Side-chain swaps in an antibody Fv modelled against an AMP-binding protein

Target, an AMP-binding protein from Enterobacteriaceae (possibly a single domain): DAVERVARYLRQQGIGRGQVVGIIAEHSAQTVMVIYGILRCGAAFLPLNPALPTTRLYAMCRKAQVAHILYDPAMHELTQALALPASSLLQALATSALARE

Starting Fv, numbered sequentially along each chain: VH: QVQLVQSGAEVKKPGASVKVSCRASGYTITDYYVSWVRQAPGQGLEWMGWISALFGKTDYSQKLQGRVTMTTDTSTNTVYMELRTLQSDDTAVYYCARGPDVLGGGSSKDYLRVWGQGTTVTVSS VL: DVVMTQSPLSLPVTLGQPASISCRSSQSLSVDEDNSYLNWFQQGPGQSPRRLIYKASNRDSGVPDRFSGSGSGTDFTLKISRVEAEDVGVYYCMQSLKTRLTFGGGTKVEIK

All structures and effects on binding described here come from computation, not measurement.

1. The first candidate swaps W to V at position H:50, L to V at H:103 and S to R at H:108 (H: and L: mark the binder's heavy and light chains; unprefixed residues are the target's). It is a far poorer predicted binder than the starting design, which remains the running best. Originally, H:W50 in CDR-H2 rests against A83, while in CDR-H3 H:L103 grazes T54 and T55 and H:S108 hydrogen-bonds to E77. The candidate cannot be placed reliably on the target, so its contacts are unknown and no single swap can be blamed.

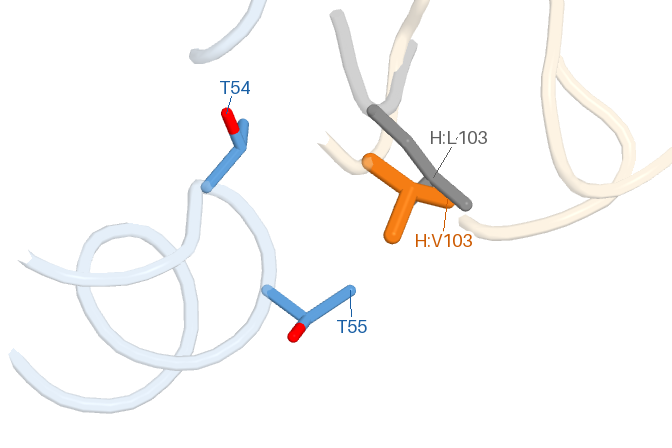
L to V at H:103 near T54 and T55, with the old side chain gray, the new one orange and target residues blue. These views use one predicted model apiece and draw its polar contacts as dashes; some don't hold up in repeat predictions, and the text doesn't count them.

2. Swapping K to R at position H:57, P to F at H:100 and S to D at H:108 is expected to enhance affinity, and all three swaps enter the running best. In CDR-H2, H:K57 simply lies against Y58 and A83, whereas arginine hydrogen-bonds to Y58 and to the backbone of L82 and A83. Its guanidinium group offers several donors, which suits exposed backbone carbonyls. In CDR-H3, H:F100 reaches Q80, where proline had no lasting contact. H:D108, however, trades hydrogen bonds to E77 for a negative charge beside that glutamate. The gains plausibly outweigh this repulsion, but the swaps are not tested separately.

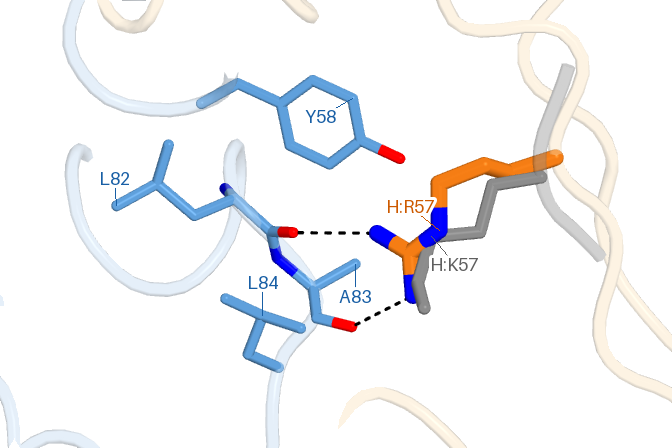
K to R at H:57, with Y58, L82, A83 and L84 of the target.

3. With D to G at position H:108, L to V at L:97 and T to N at L:99, the calculation shows essentially no change, and the running best stands. Glycine removes the like charge beside E77, and H:Y111 gains contact and a hydrogen bond with Q80. In CDR-L3, though, the backbone hydrogen bond from L:97 to H76 disappears, and L:N99 only brushes Q80 and A83, where threonine sat against A83. Gains and losses may cancel.

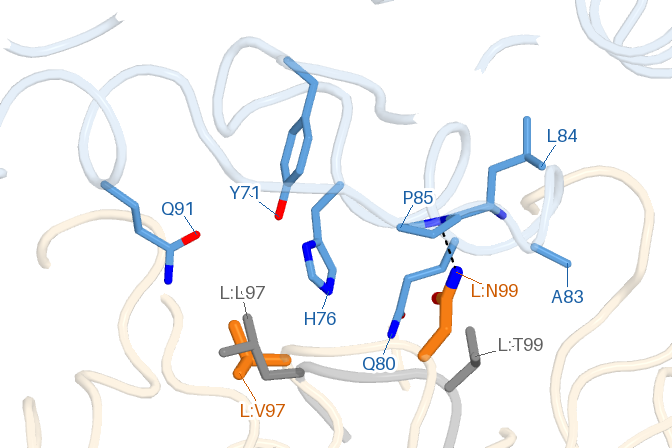
T to N at L:99 and L to V at L:97, with target residues including H76, Q80 and A83.

4. A swap of G to P at position H:105 is strongly disfavored by the calculation and is dropped. This CDR-H3 glycine has no persistent target contact in the running best, yet proline leaves no trustworthy model of the complex. The loop may need a backbone conformation that glycine allows and the proline ring forbids.

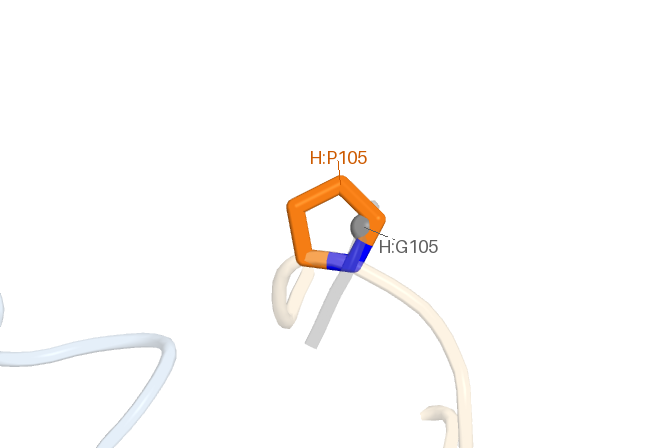
G to P at H:105, with no target residue close enough to draw.

5. The candidate with Y to R at position H:33 is far superior by the score and becomes the running best. The CDR-H1 tyrosine lies against A81 and A83 and hydrogen-bonds to the backbone of A81. Arginine instead bonds to the backbone of Q80. Contacts also appear elsewhere: H:L54 with T55, L:Y37 with E77, and a backbone hydrogen bond from H:G105 to T54. Q80 lies near the C-terminal end of a helix, where free carbonyls welcome a positively charged donor. That match, and the adjustment around it, may explain the gain.

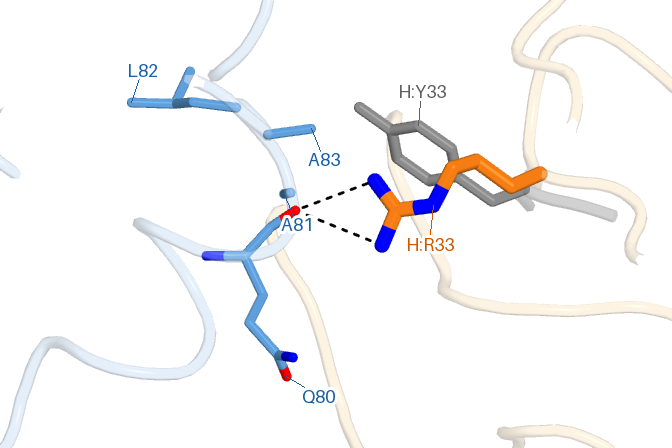
Y to R at H:33, with Q80, A81, L82 and A83 of the target.

6. Swapping T to S at position H:28 leaves predicted binding about the same, and the swap is not kept. Neither residue engages the target from this CDR-H1 site, so losing a methyl group probably matters little.

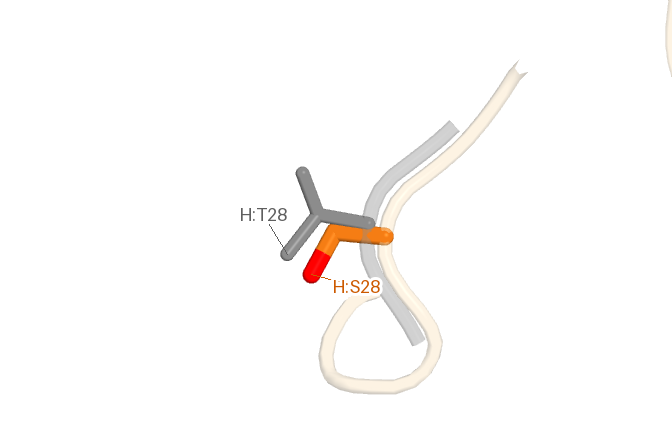
T to S at H:28, with no target residue within drawing range.

7. The swap of R to S at position L:100 is neutral by the score, leaving the running best in place. Both side chains at this CDR-L3 position lack sustained contact with the target, and the positive charge appears dispensable.

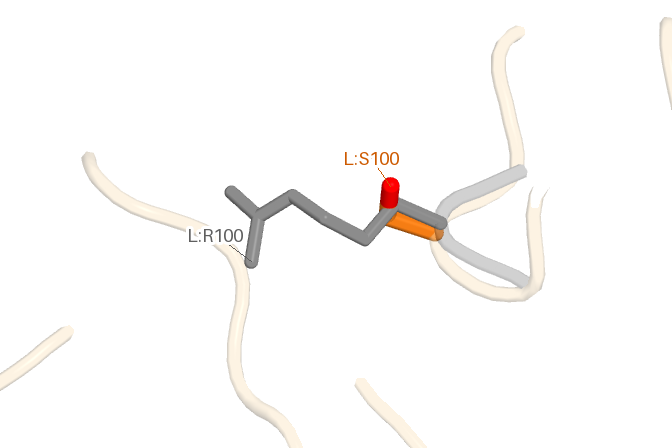
R to S at L:100, with no target residue near enough to show.

8. Together, F to L at position H:55, V to A at H:102 and L to I at L:97 are expected to reduce affinity sharply, and none is retained. H:F55 in CDR-H2 spans T54, T55 and Y58, but leucine reaches only Y58. L:I97 keeps the backbone hydrogen bond to Q80 and loses both the bond and the packing with H76. In CDR-H3, H:102 skims T54 and A81 with either side chain. Although L:K98 gains a bond to the A86 backbone, the H:G105–T54 bond, the L:Y37–E77 contact and the L:K55–E77 salt bridge all vanish. Thinner coverage of the two helical patches is a likely cause, though the swaps cannot be separated.

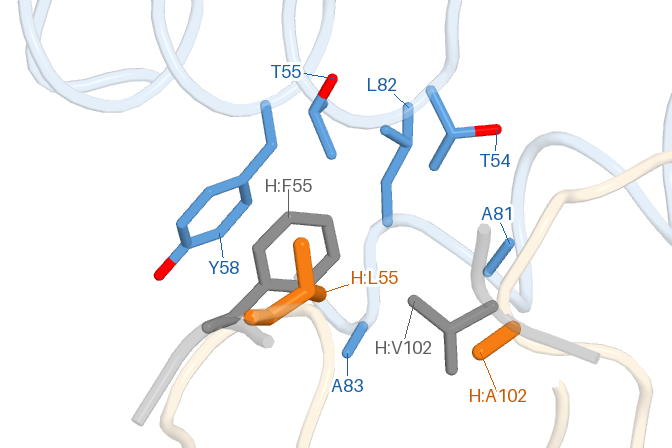
F to L at H:55 and V to A at H:102, with target residues including T54, T55, Y58 and A81.

9. Swapping D to P at position H:101 gives a better predicted binder, which takes over as the running best. Both residues make only glancing contact with A81, so direct contacts do not explain the result. Elsewhere, L:V31 gains a backbone hydrogen bond to S88 and L:K98 bonds to the backbone of A86, both on a target strand. The H:L54–T55, H:G105–T54 and L:Y37–E77 contacts are lost. Proline may stiffen CDR-H3 in a useful shape, or removing the acid may help near a surface bearing E77.

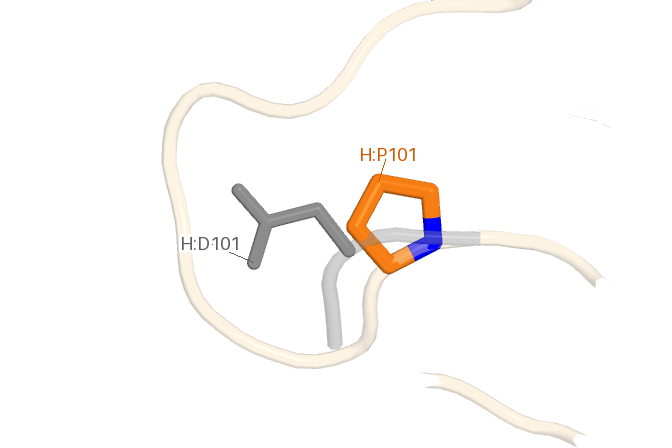
D to P at H:101, with no target residue close enough to draw.

10. The candidate carrying W to L at position H:50, R to Y at H:57 and Y to S at L:37 is far inferior by the score and is set aside. H:L50 loses the tryptophan's contact with A83. H:Y57 still touches A83 and bonds to its backbone, and it removes a like charge near R62, but it gives up Y58 and L82. In CDR-L1, serine scarcely reaches H76, which tyrosine covered, and L:V31 and L:D32 lose P73, along with the L:V31–S88 bond. New hydrogen bonds from H:R33, H:D108 and H:Y111, to A81, H76 and Q80 respectively, apparently cannot offset these losses.

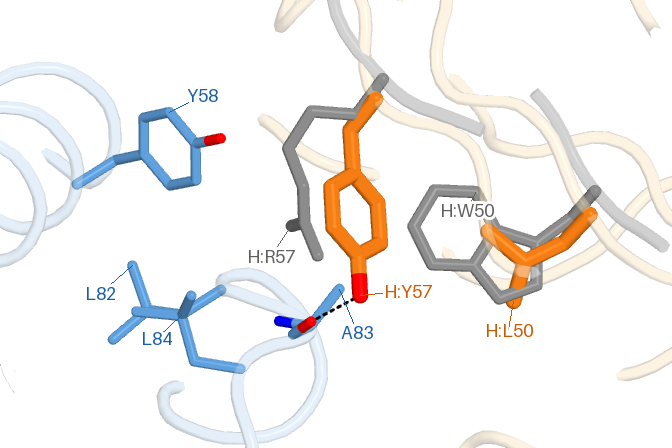
R to Y at H:57 and W to L at H:50, with Y58, L82, A83 and L84 of the target.

11. With G to R at position H:104, expected affinity is roughly unchanged, and the running best stays. The CDR-H3 glycine makes a backbone hydrogen bond to T54, while arginine only grazes that residue. The bond therefore seems nonessential, and the added charge finds no partner.

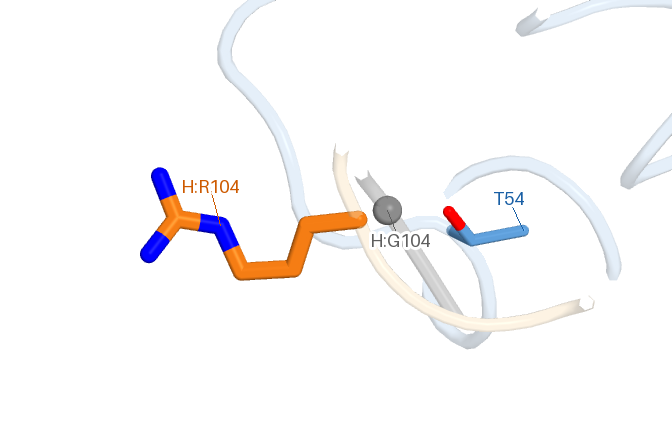
G to R at H:104, with T54 of the target.

12. The calculation heavily disfavors S to H at position H:107, D to N at H:108 and V to D at L:31 in combination, and they are discarded. In the running best, H:S107 and H:D108 of CDR-H3 lie near E77, while L:V31 of CDR-L1 nestles among P73, H76 and S88. No dependable binding geometry emerges for the candidate. Burying an aspartate in the valine's place could be costly, but that swap is not isolated.

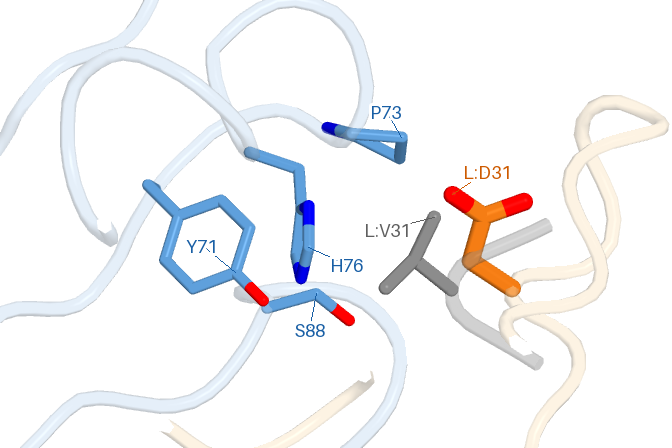
V to D at L:31, with Y71, P73, H76 and S88 of the target.

13. The swap of T to S at position H:28, now made on the running best from candidate 9, again leaves the score about level and is not adopted. As before, neither side chain holds a contact with the target.

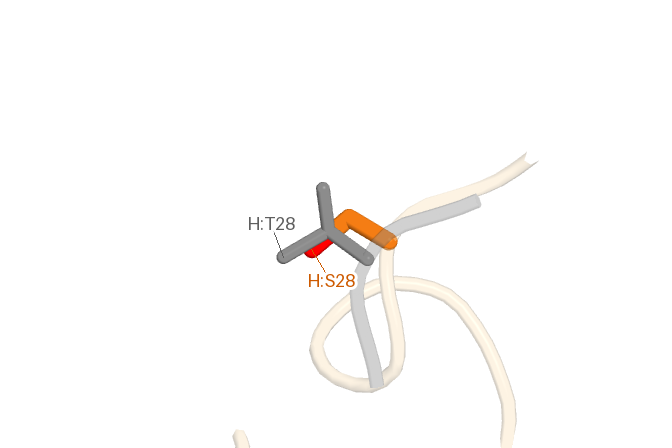
T to S at H:28, with no target residue near enough to show.

14. Swapping R to N at position H:33 yields a much poorer predicted binder, so arginine stays. Asparagine loses the hydrogen bond to the Q80 backbone and forms no stable replacement. The H:R57–L82 bond and the L:T99–A83 contact also go, although L:K98 gains a bond to S87. Since tyrosine and asparagine can both donate hydrogen bonds, arginine's advantage probably comes from its reach combined with its charge.

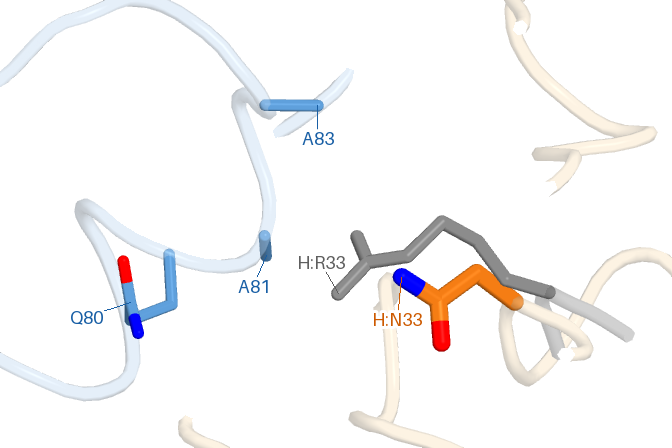
R to N at H:33, with Q80, A81 and A83 of the target.

15. The set of R to W at position H:57, Y to Q at H:111 and T to M at L:99 is expected to reduce affinity greatly and is not carried forward. It replaces the arginine that bonds to Y58, L82 and A83, a CDR-H3 tyrosine at the fringe of Q80, and a threonine resting against A83. The complex is too uncertain for new contacts to be read. Tryptophan's single side-chain donor is unlikely to reproduce the arginine's network, though the other swaps may contribute.

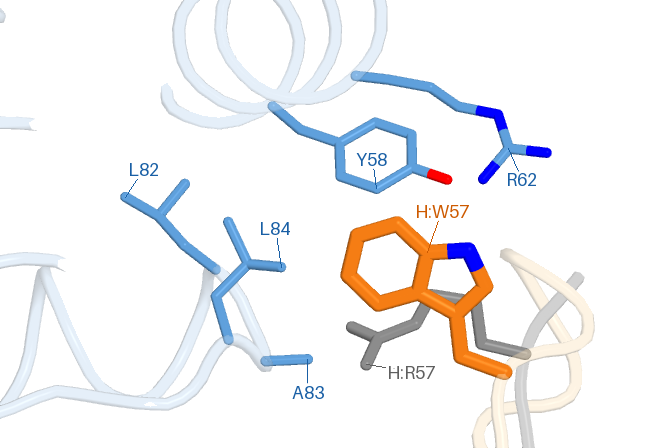
R to W at H:57, with target residues including Y58, R62, L82 and A83.

16. A candidate with W to Y at position H:50, F to Y at H:100 and Y to T at L:37 is markedly inferior by the score, and the running best is unchanged. Each new residue keeps its predecessor's partners: H:Y50 meets A83 and adds a bond to its backbone, H:Y100 lies against E77, Q80 and A81, and L:T37 touches H76. The H:R57–L82 and L:V31–S88 hydrogen bonds are lost, but the contacts explain so large a drop only partly.

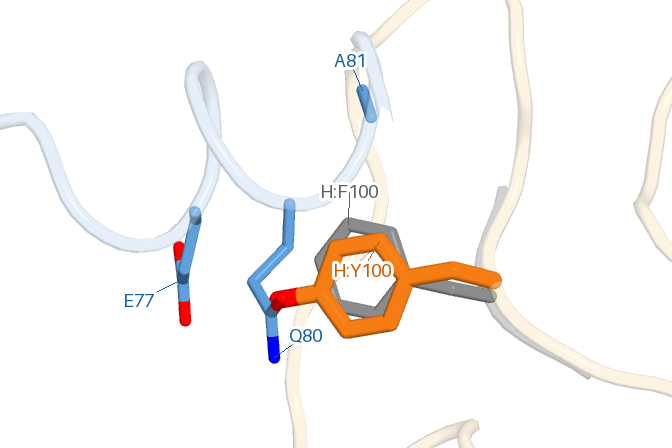
F to Y at H:100, with E77, Q80 and A81 of the target.

The best design overall is candidate 9, which carries R at H:33 and H:57, F at H:100, P at H:101 and D at H:108. It is a far better predicted binder than the starting Fv, and its interface is modelled with moderate confidence.

Final sequence: VH: QVQLVQSGAEVKKPGASVKVSCRASGYTITDYRVSWVRQAPGQGLEWMGWISALFGRTDYSQKLQGRVTMTTDTSTNTVYMELRTLQSDDTAVYYCARGFPVLGGGSDKDYLRVWGQGTTVTVSS VL: DVVMTQSPLSLPVTLGQPASISCRSSQSLSVDEDNSYLNWFQQGPGQSPRRLIYKASNRDSGVPDRFSGSGSGTDFTLKISRVEAEDVGVYYCMQSLKTRLTFGGGTKVEIK

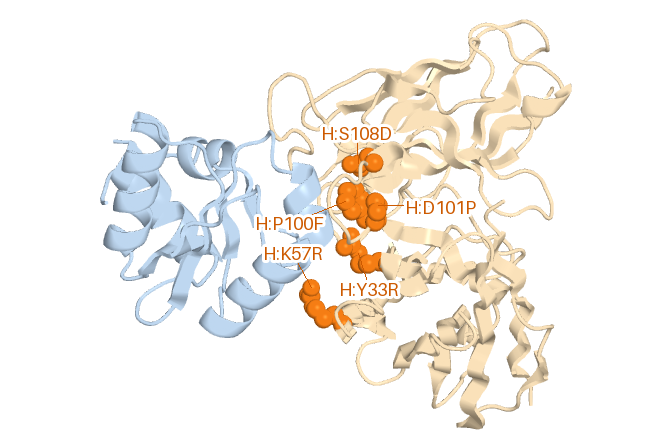
The final complex, with the target pale blue, the binder pale orange and side chains that differ from the start as orange spheres.

For this target, the predictions favor long, positively charged donors facing the backbone from Q80 to A83. Arginine at H:33 has the clearest support, and arginine at H:57, which also bonds to Y58, is supported only in combination with other swaps. They also favor proline at H:101 and, less directly, aromatic side chains over the nearby surface: H:W50 at A83, H:F55 at T55 and Y58, H:F100 along E77, Q80 and A81, and L:Y37 at H76. The light chain completes the modelled interface with a small nonpolar L:V31 beside P73, a salt bridge from L:K55 to E77, and CDR-L3 hydrogen bonds to Q80 and A86. H:D108 is carried along despite facing E77, with no evidence that it helps. The swaps tried at H:28, H:104 and L:100 make little predicted difference. The calculations argue against proline at H:105 and asparagine at H:33 and, on the evidence of combined swaps only, against shrinking the aromatic residues, putting an aromatic ring at H:57 or placing an acid at L:31.